Interviewer: The target is a DUF1428 domain-containing protein from an unclassified Massilia: MSRRCAAIWREFGAQEFRECVADDVKPGKLTSFPQSVDLRDGELVVFSWIVYPSRARRDEVNAKVMDDPRMAEFMKPENIPFDGKRMMIGGFEMVVDA

The starting nanobody is: QVQLQESGGGLVQPGGSLRLSCAASGSDFSKYILGWYRQPPGKQREWVATILTKGTTMYADSVKGRFAISRDNAKNTVYLQMNDLKPEDTAVYYCNAAYLFLHSWGQGTQVTVSS

Here is the predicted structure of the unmutated complex.
Amino acid sequence: MSRRCAAIWREFGAQEFRECVADDVKPGKLTSFPQSVDLRDGELVVFSWIVYPSRARRDEVNAKVMDDPRMAEFMKPENIPFDGKRMMIGGFEMVVDA
Amino acid sequence: QVQLQESGGGLVQPGGSLRLSCAASGSDFSKYILGWYRQPPGKQREWVATILTKGTTMYADSVKGRFAISRDNAKNTVYLQMNDLKPEDTAVYYCNAAYLFLHSWGQGTQVTVSS
């Protein structure tokens, strides 16, 4: 599923699509990745990001994704391998591109 | 994120019709994929219908030709027109709004189809 989703995002103009599972992720005192998603025993944190040429292109690409029946099927709660209520989403501006 | 409130449920005889509404607050509804799910008594929640951001509709086989989903983005509202209702359509109906993989759910509205 993730590789097919990545292909659709790239088809519409995303530059990169990355999805990573936790390798060295630990609980923190005040906050941490596990705490932010209410991680349960036997689960791993997944960290994903998508790179776009600009904010305007992100909005265009995401709008096309949201209008695609293939993606609508993948987005159904019964078809995703994680709890959509425990998911965090946000947009960031890249300030260092090394 | 978006908060959802369903309405329009009730008791209806077989063959009857109901129209469910779901109003959204807190976000621009136009960017969301919208859907209806239902949970029959003692069963798991099941998908009923989906409407995409530009209006393409999809339906579960069990409701095709009887139910129609629609959206009014100006009113931040999604509707489910249910016609030719059958006892097996009895369930709590839930509104769902999705942006990417993030889902918001309503509290549900009861639909009962009984003689």

Where do they meet?

Designer: Numbering sequentially along each chain, the nanobody covers the target's helical stretch around Met66 and Met75, the following loop, and Trp9. CDR3 reaches into a hydrophobic patch, with CDR1, CDR2 and framework residues alongside. All structures and effects here are computed predictions for the interface, not measurements. Each mutant is compared with the template, the best design so far.

Interviewer: Take the nanobody's tyrosine 32 to asparagine, with leucine 52 to tyrosine.

Designer: The pair is predicted to destabilize the complex greatly. In the template, Tyr32 of CDR1 has no lasting contact, while Leu52 of CDR2 rests against the target's Asp67 and Pro69. The mutant has no reliable placement, so the cause is unclear.

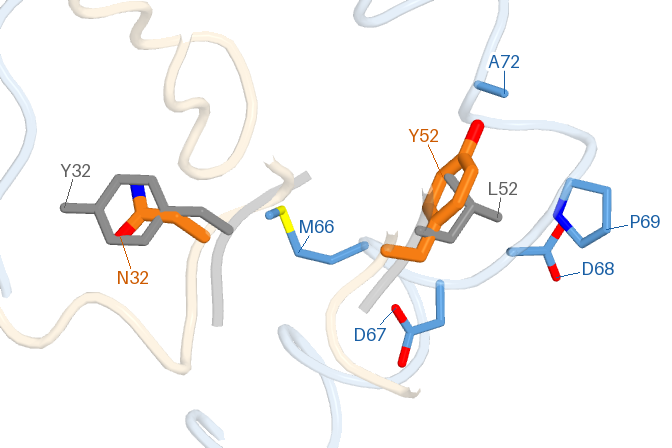
Positions 32 and 52 near target Asp67 and Pro69, with old side chains gray, new ones orange and target residues blue. Only one of the repeated predictions is pictured each time, with dashes for its possible hydrogen bonds; the text counts only contacts that most of the models share.

Interviewer: What about leucine 52 to glutamate and phenylalanine 101 to proline?

Designer: Predicted binding is reduced. Phe101, in CDR3, normally nestles among the target's Trp9, Met71, Met75, Ile80, Phe82 and Met87. Proline lacks that reach, and glutamate could repel target Asp67, but the modelled arrangement is too uncertain to confirm either explanation.

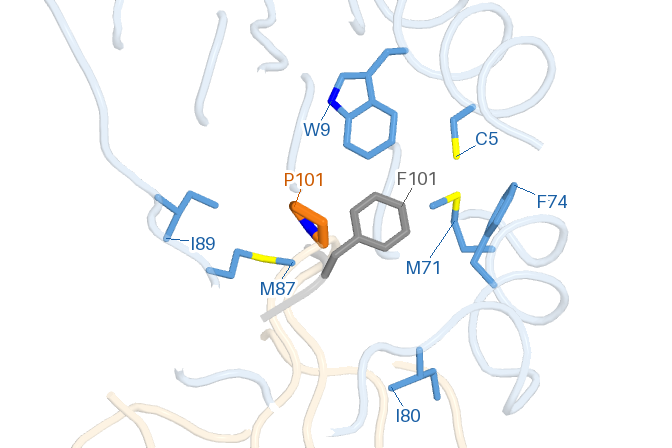
Phenylalanine 101 to proline, near target Trp9, Met71 and Ile80.

Interviewer: And phenylalanine 101 to tyrosine, with histidine 103 to leucine?

Designer: That is computed to be unfavorable, again without a trustworthy pose. His103 of CDR3 hydrogen-bonds to the target's Met75 backbone, which a leucine side chain cannot do, and tyrosine brings a hydroxyl to a greasy patch. Either could matter.

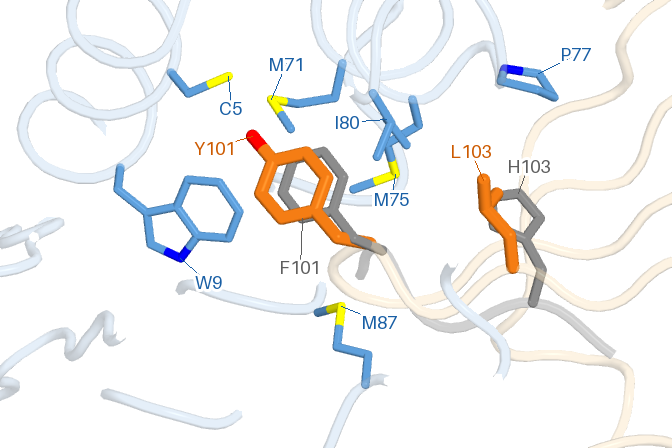
Tyrosine at 101 and leucine at 103, near target Met75, Pro77 and Ile80.

Interviewer: Lysine 31 to arginine?

Designer: Predicted binding is unchanged. Both positively charged side chains only graze the target's Met66 from CDR1.

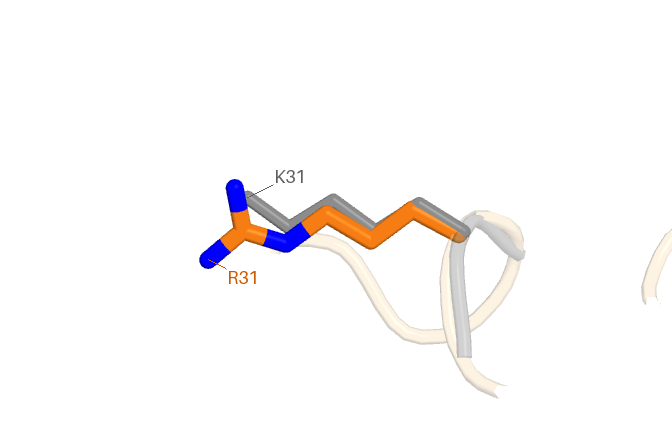
Lysine 31 to arginine, with no target residue close enough to draw.

Interviewer: How about tyrosine 99 to lysine plus phenylalanine 101 to leucine?

Designer: Predicted binding is sharply reduced. CDR3 gives up the ring lying against target Met66 and the ring in the hydrophobic patch. Lost packing is plausible, though no dependable pose emerges to show it.

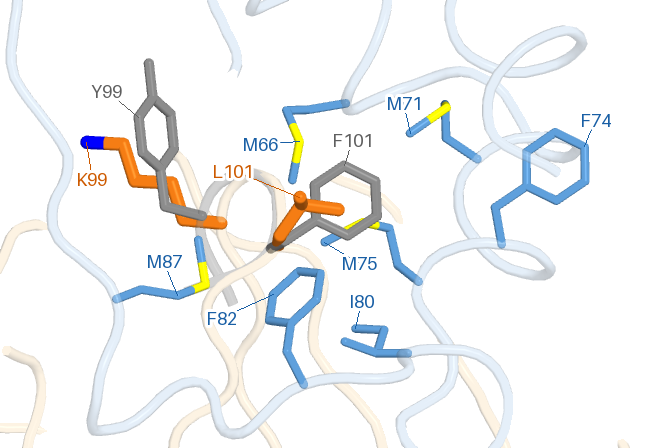
Lysine at 99 and leucine at 101, near target Met66, Met75 and Phe82.

Interviewer: Leucine 102 to glutamine?

Designer: This mutation is predicted to stabilize the complex, and the mutant becomes the template. Leucine only brushes the target's Gly84, Met87 and Ile89. Glutamine leans on Ile89 and hydrogen-bonds to the Met87 backbone, suggesting that this CDR3 position suits a polar tip. Nearby, Phe101 picks up target Phe74.

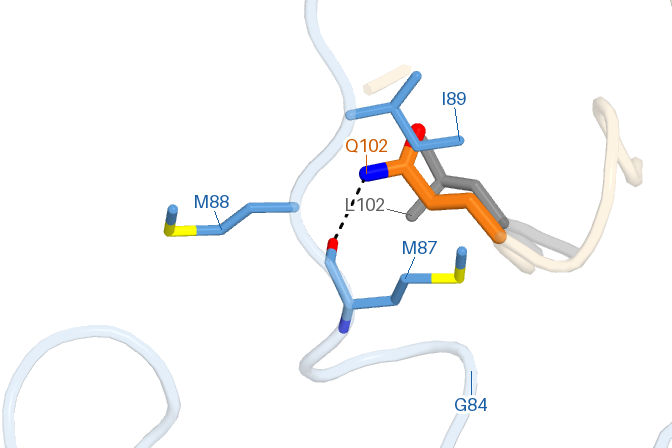
Leucine 102 to glutamine, beside target Met87 and Ile89.

Interviewer: What does isoleucine 33 to phenylalanine do?

Designer: It is computed to be neutral. This CDR1 residue keeps the target's Met66 and Ala72 and adds Met71 and Met75, while the nanobody's His103 loses target Lys76. The broader contact brings no clear benefit, so Ile33 stays.

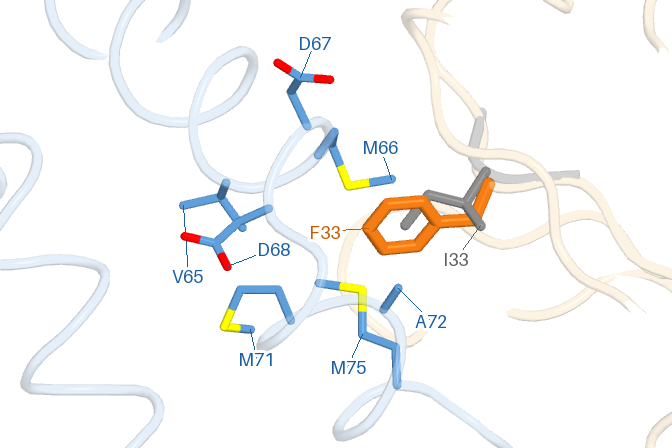
Isoleucine 33 to phenylalanine, among target Met66, Met71, Ala72 and Met75.

Interviewer: Alanine 98 to methionine, together with tyrosine 99 to phenylalanine?

Designer: Predicted binding is essentially unchanged. Ala98, in CDR3, hardly reaches target Met66, whereas methionine meets Met75. Either ring at 99 lies against Met66. The template stays.

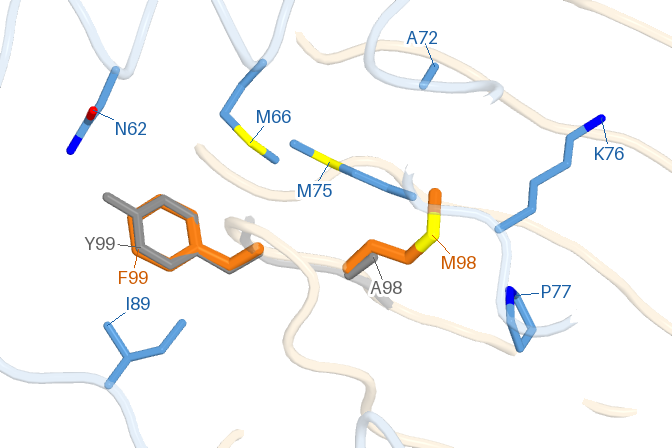
Methionine at 98 and phenylalanine at 99, near target Met66 and Met75.

Interviewer: And alanine 98 to valine?

Designer: That is computed to be favorable, and Val98 joins the template. It gains contact with target Met75, and Tyr99 takes over target Ile89 from Leu100. Methionine also reaches Met75, so that contact alone is no explanation. A compact, branched side chain may fit better, although the methionine mutant carries a second mutation.

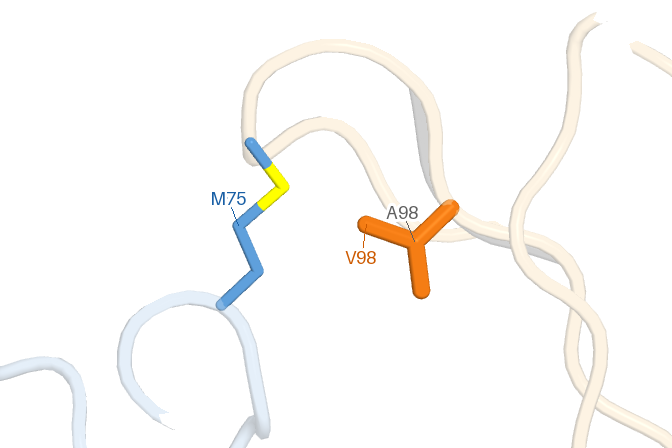
Alanine 98 to valine, beside target Met75.

Interviewer: What about asparagine 96 to tyrosine and histidine 103 to tyrosine?

Designer: Predicted binding is improved, and both are carried forward. Position 96, at the base of CDR3, goes from no stable contact to skimming target Lys76. Tyr103 gives up histidine's Met75 hydrogen bond and Lys76 contact, but keeps Pro77 and a backbone bond to Gly84, and adds Ile80 and Lys85. The larger ring may cover this loop better, but the credit belongs to the pair.

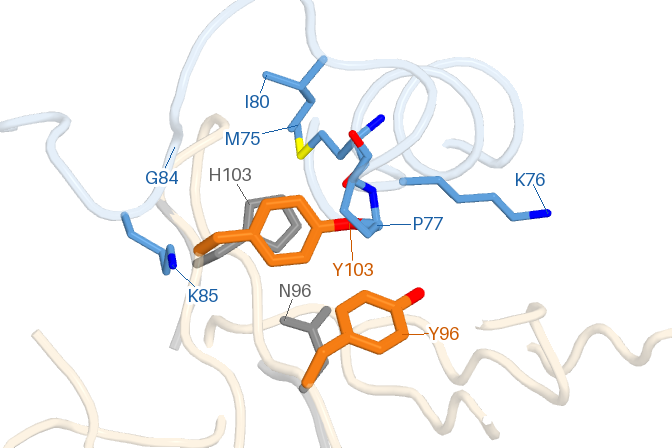
Tyrosines at 96 and 103, near target Lys76, Pro77, Ile80 and Gly84.

Interviewer: Lysine 31 to phenylalanine, with phenylalanine 101 to valine?

Designer: These are predicted to destabilize the complex severely. Position 31 stays marginal, while Val101 retains only Met87 from the target's hydrophobic pocket. The vacated pocket is the likelier cause.

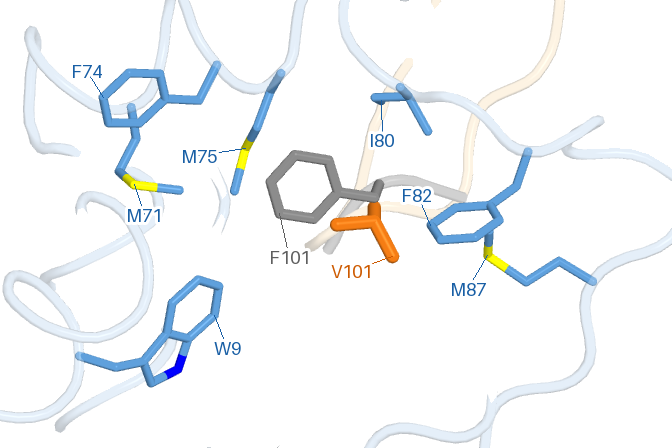
Phenylalanine 101 to valine, near target Trp9, Phe82 and Met87.

Interviewer: Threonine 53 to asparagine?

Designer: The computed effect is neutral, so threonine stays. Asparagine preserves this CDR2 position's contact with target Met66, adds Asp67 and hydrogen-bonds to the Ala63 backbone. Burying a polar group costs it its water partners, which may cancel the gain.

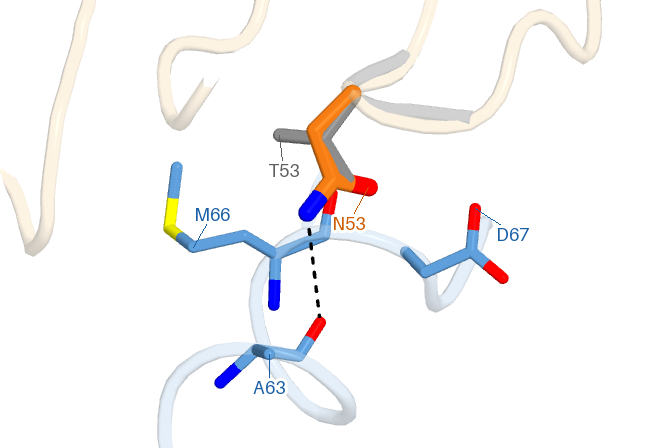
Threonine 53 to asparagine, beside target Ala63, Met66 and Asp67.

Interviewer: What about phenylalanine 101 to tyrosine by itself?

Designer: It is computed to be strongly unfavorable. The ring remains in the pocket but loses the target's Cys5 and Phe74. Only a hydroxyl is added, so the pocket probably lacks room or a hydrogen-bonding partner for it.

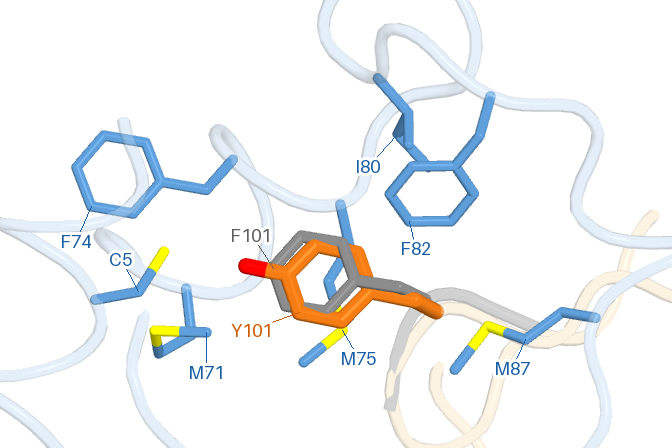
Phenylalanine 101 to tyrosine, among target Cys5, Phe74 and Phe82.

Interviewer: Leucine 100 to isoleucine and tyrosine 103 to lysine?

Designer: Predicted binding is greatly reduced. Ile100 keeps leucine's target partners, Trp9, Asn62 and Met66. Lys103 hydrogen-bonds to the Pro77 and Ile80 backbones but lets go of Gly84 and Lys85, and Phe101 loses Phe82 and Met87. Together, the mutations seem to unseat CDR3.

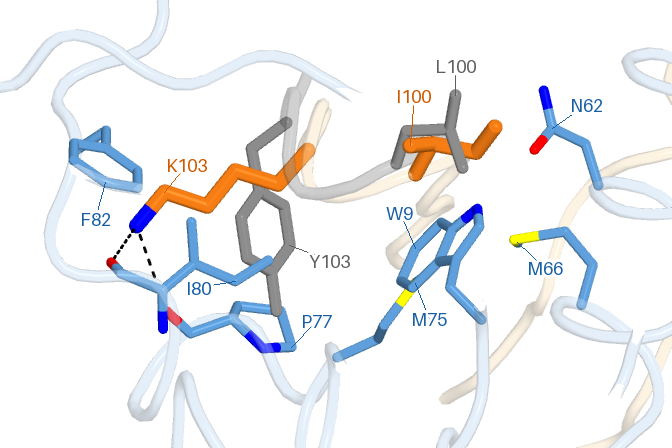
Isoleucine at 100 and lysine at 103, near target Trp9, Met66, Pro77 and Ile80.

Interviewer: Isoleucine 33 to phenylalanine, combined with leucine 52 to isoleucine?

Designer: The combination is predicted to destabilize the complex. Phe33 again adds the target's Met71 and Met75, while Ile52 keeps Pro69 but loses Asp67. Phe33 alone is neutral on an earlier template, so suspicion falls on isoleucine's different branching, or on the pairing.

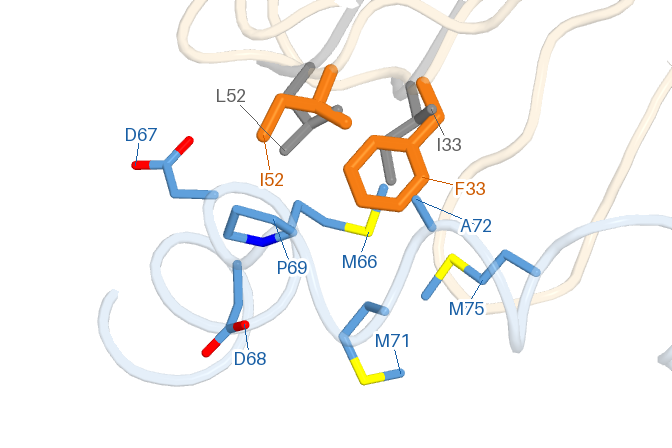
Phenylalanine at 33 and isoleucine at 52, near target Asp67, Pro69 and Met71.

Interviewer: Lysine 31 to arginine, with threonine 53 to serine?

Designer: Predicted binding is improved, and both enter the template. Arg31 remains peripheral. Ser53 keeps threonine's contact with target Met66 and adds hydrogen bonds to its backbone, through both side chain and main chain. Dropping a methyl may allow a closer approach, though serine is never tested alone.

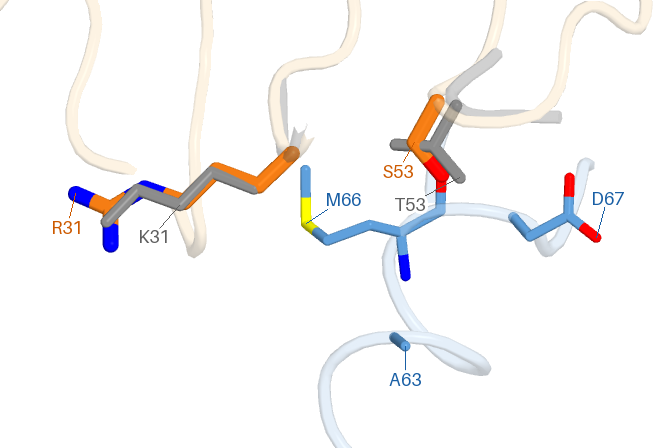
Serine at 53 and arginine at 31, with target Ala63, Met66 and Asp67.

Interviewer: Which design is best overall?

Designer: That last mutant, carrying Arg31, Ser53, Tyr96, Val98, Gln102 and Tyr103. Its predicted binding is greatly improved over the start, and its interface is confidently modelled, with Tyr96 now hydrogen-bonding to the target's Met75 backbone. Its sequence is: QVQLQESGGGLVQPGGSLRLSCAASGSDFSRYILGWYRQPPGKQREWVATILSKGTTMYADSVKGRFAISRDNAKNTVYLQMNDLKPEDTAVYYCYAVYLFQYSWGQGTQVTVSS

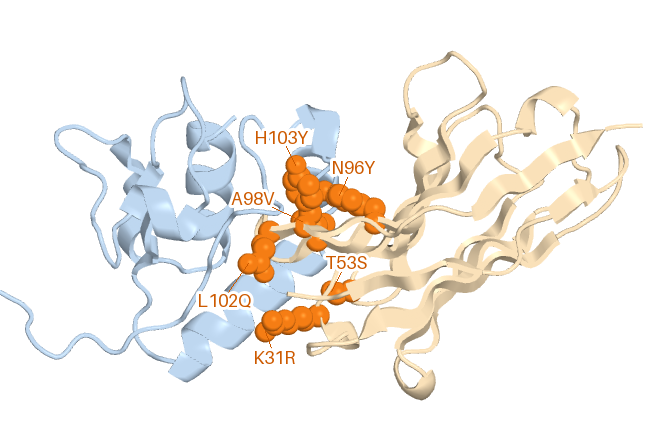
The whole final complex, with the target pale blue, the nanobody pale orange and changed side chains as orange spheres.

Interviewer: So what does this target want from a binder?

Designer: The predictions favor Phe101 in the hydrophobic pocket, flanked by Leu100 and Tyr99 against target Met66 and a compact Val98 against Met75. Around that core, they favor polar side chains that reach the target's backbone, Gln102 and probably Ser53, along with the tyrosine pair at 96 and 103 and Leu52 against Asp67 and Pro69. They argue against shrinking Phe101 or giving it a hydroxyl and, less certainly, against replacing Leu52 or putting lysine at 99 or 103. Extra contacts alone, as with Phe33 or Asn53, bring no predicted gain.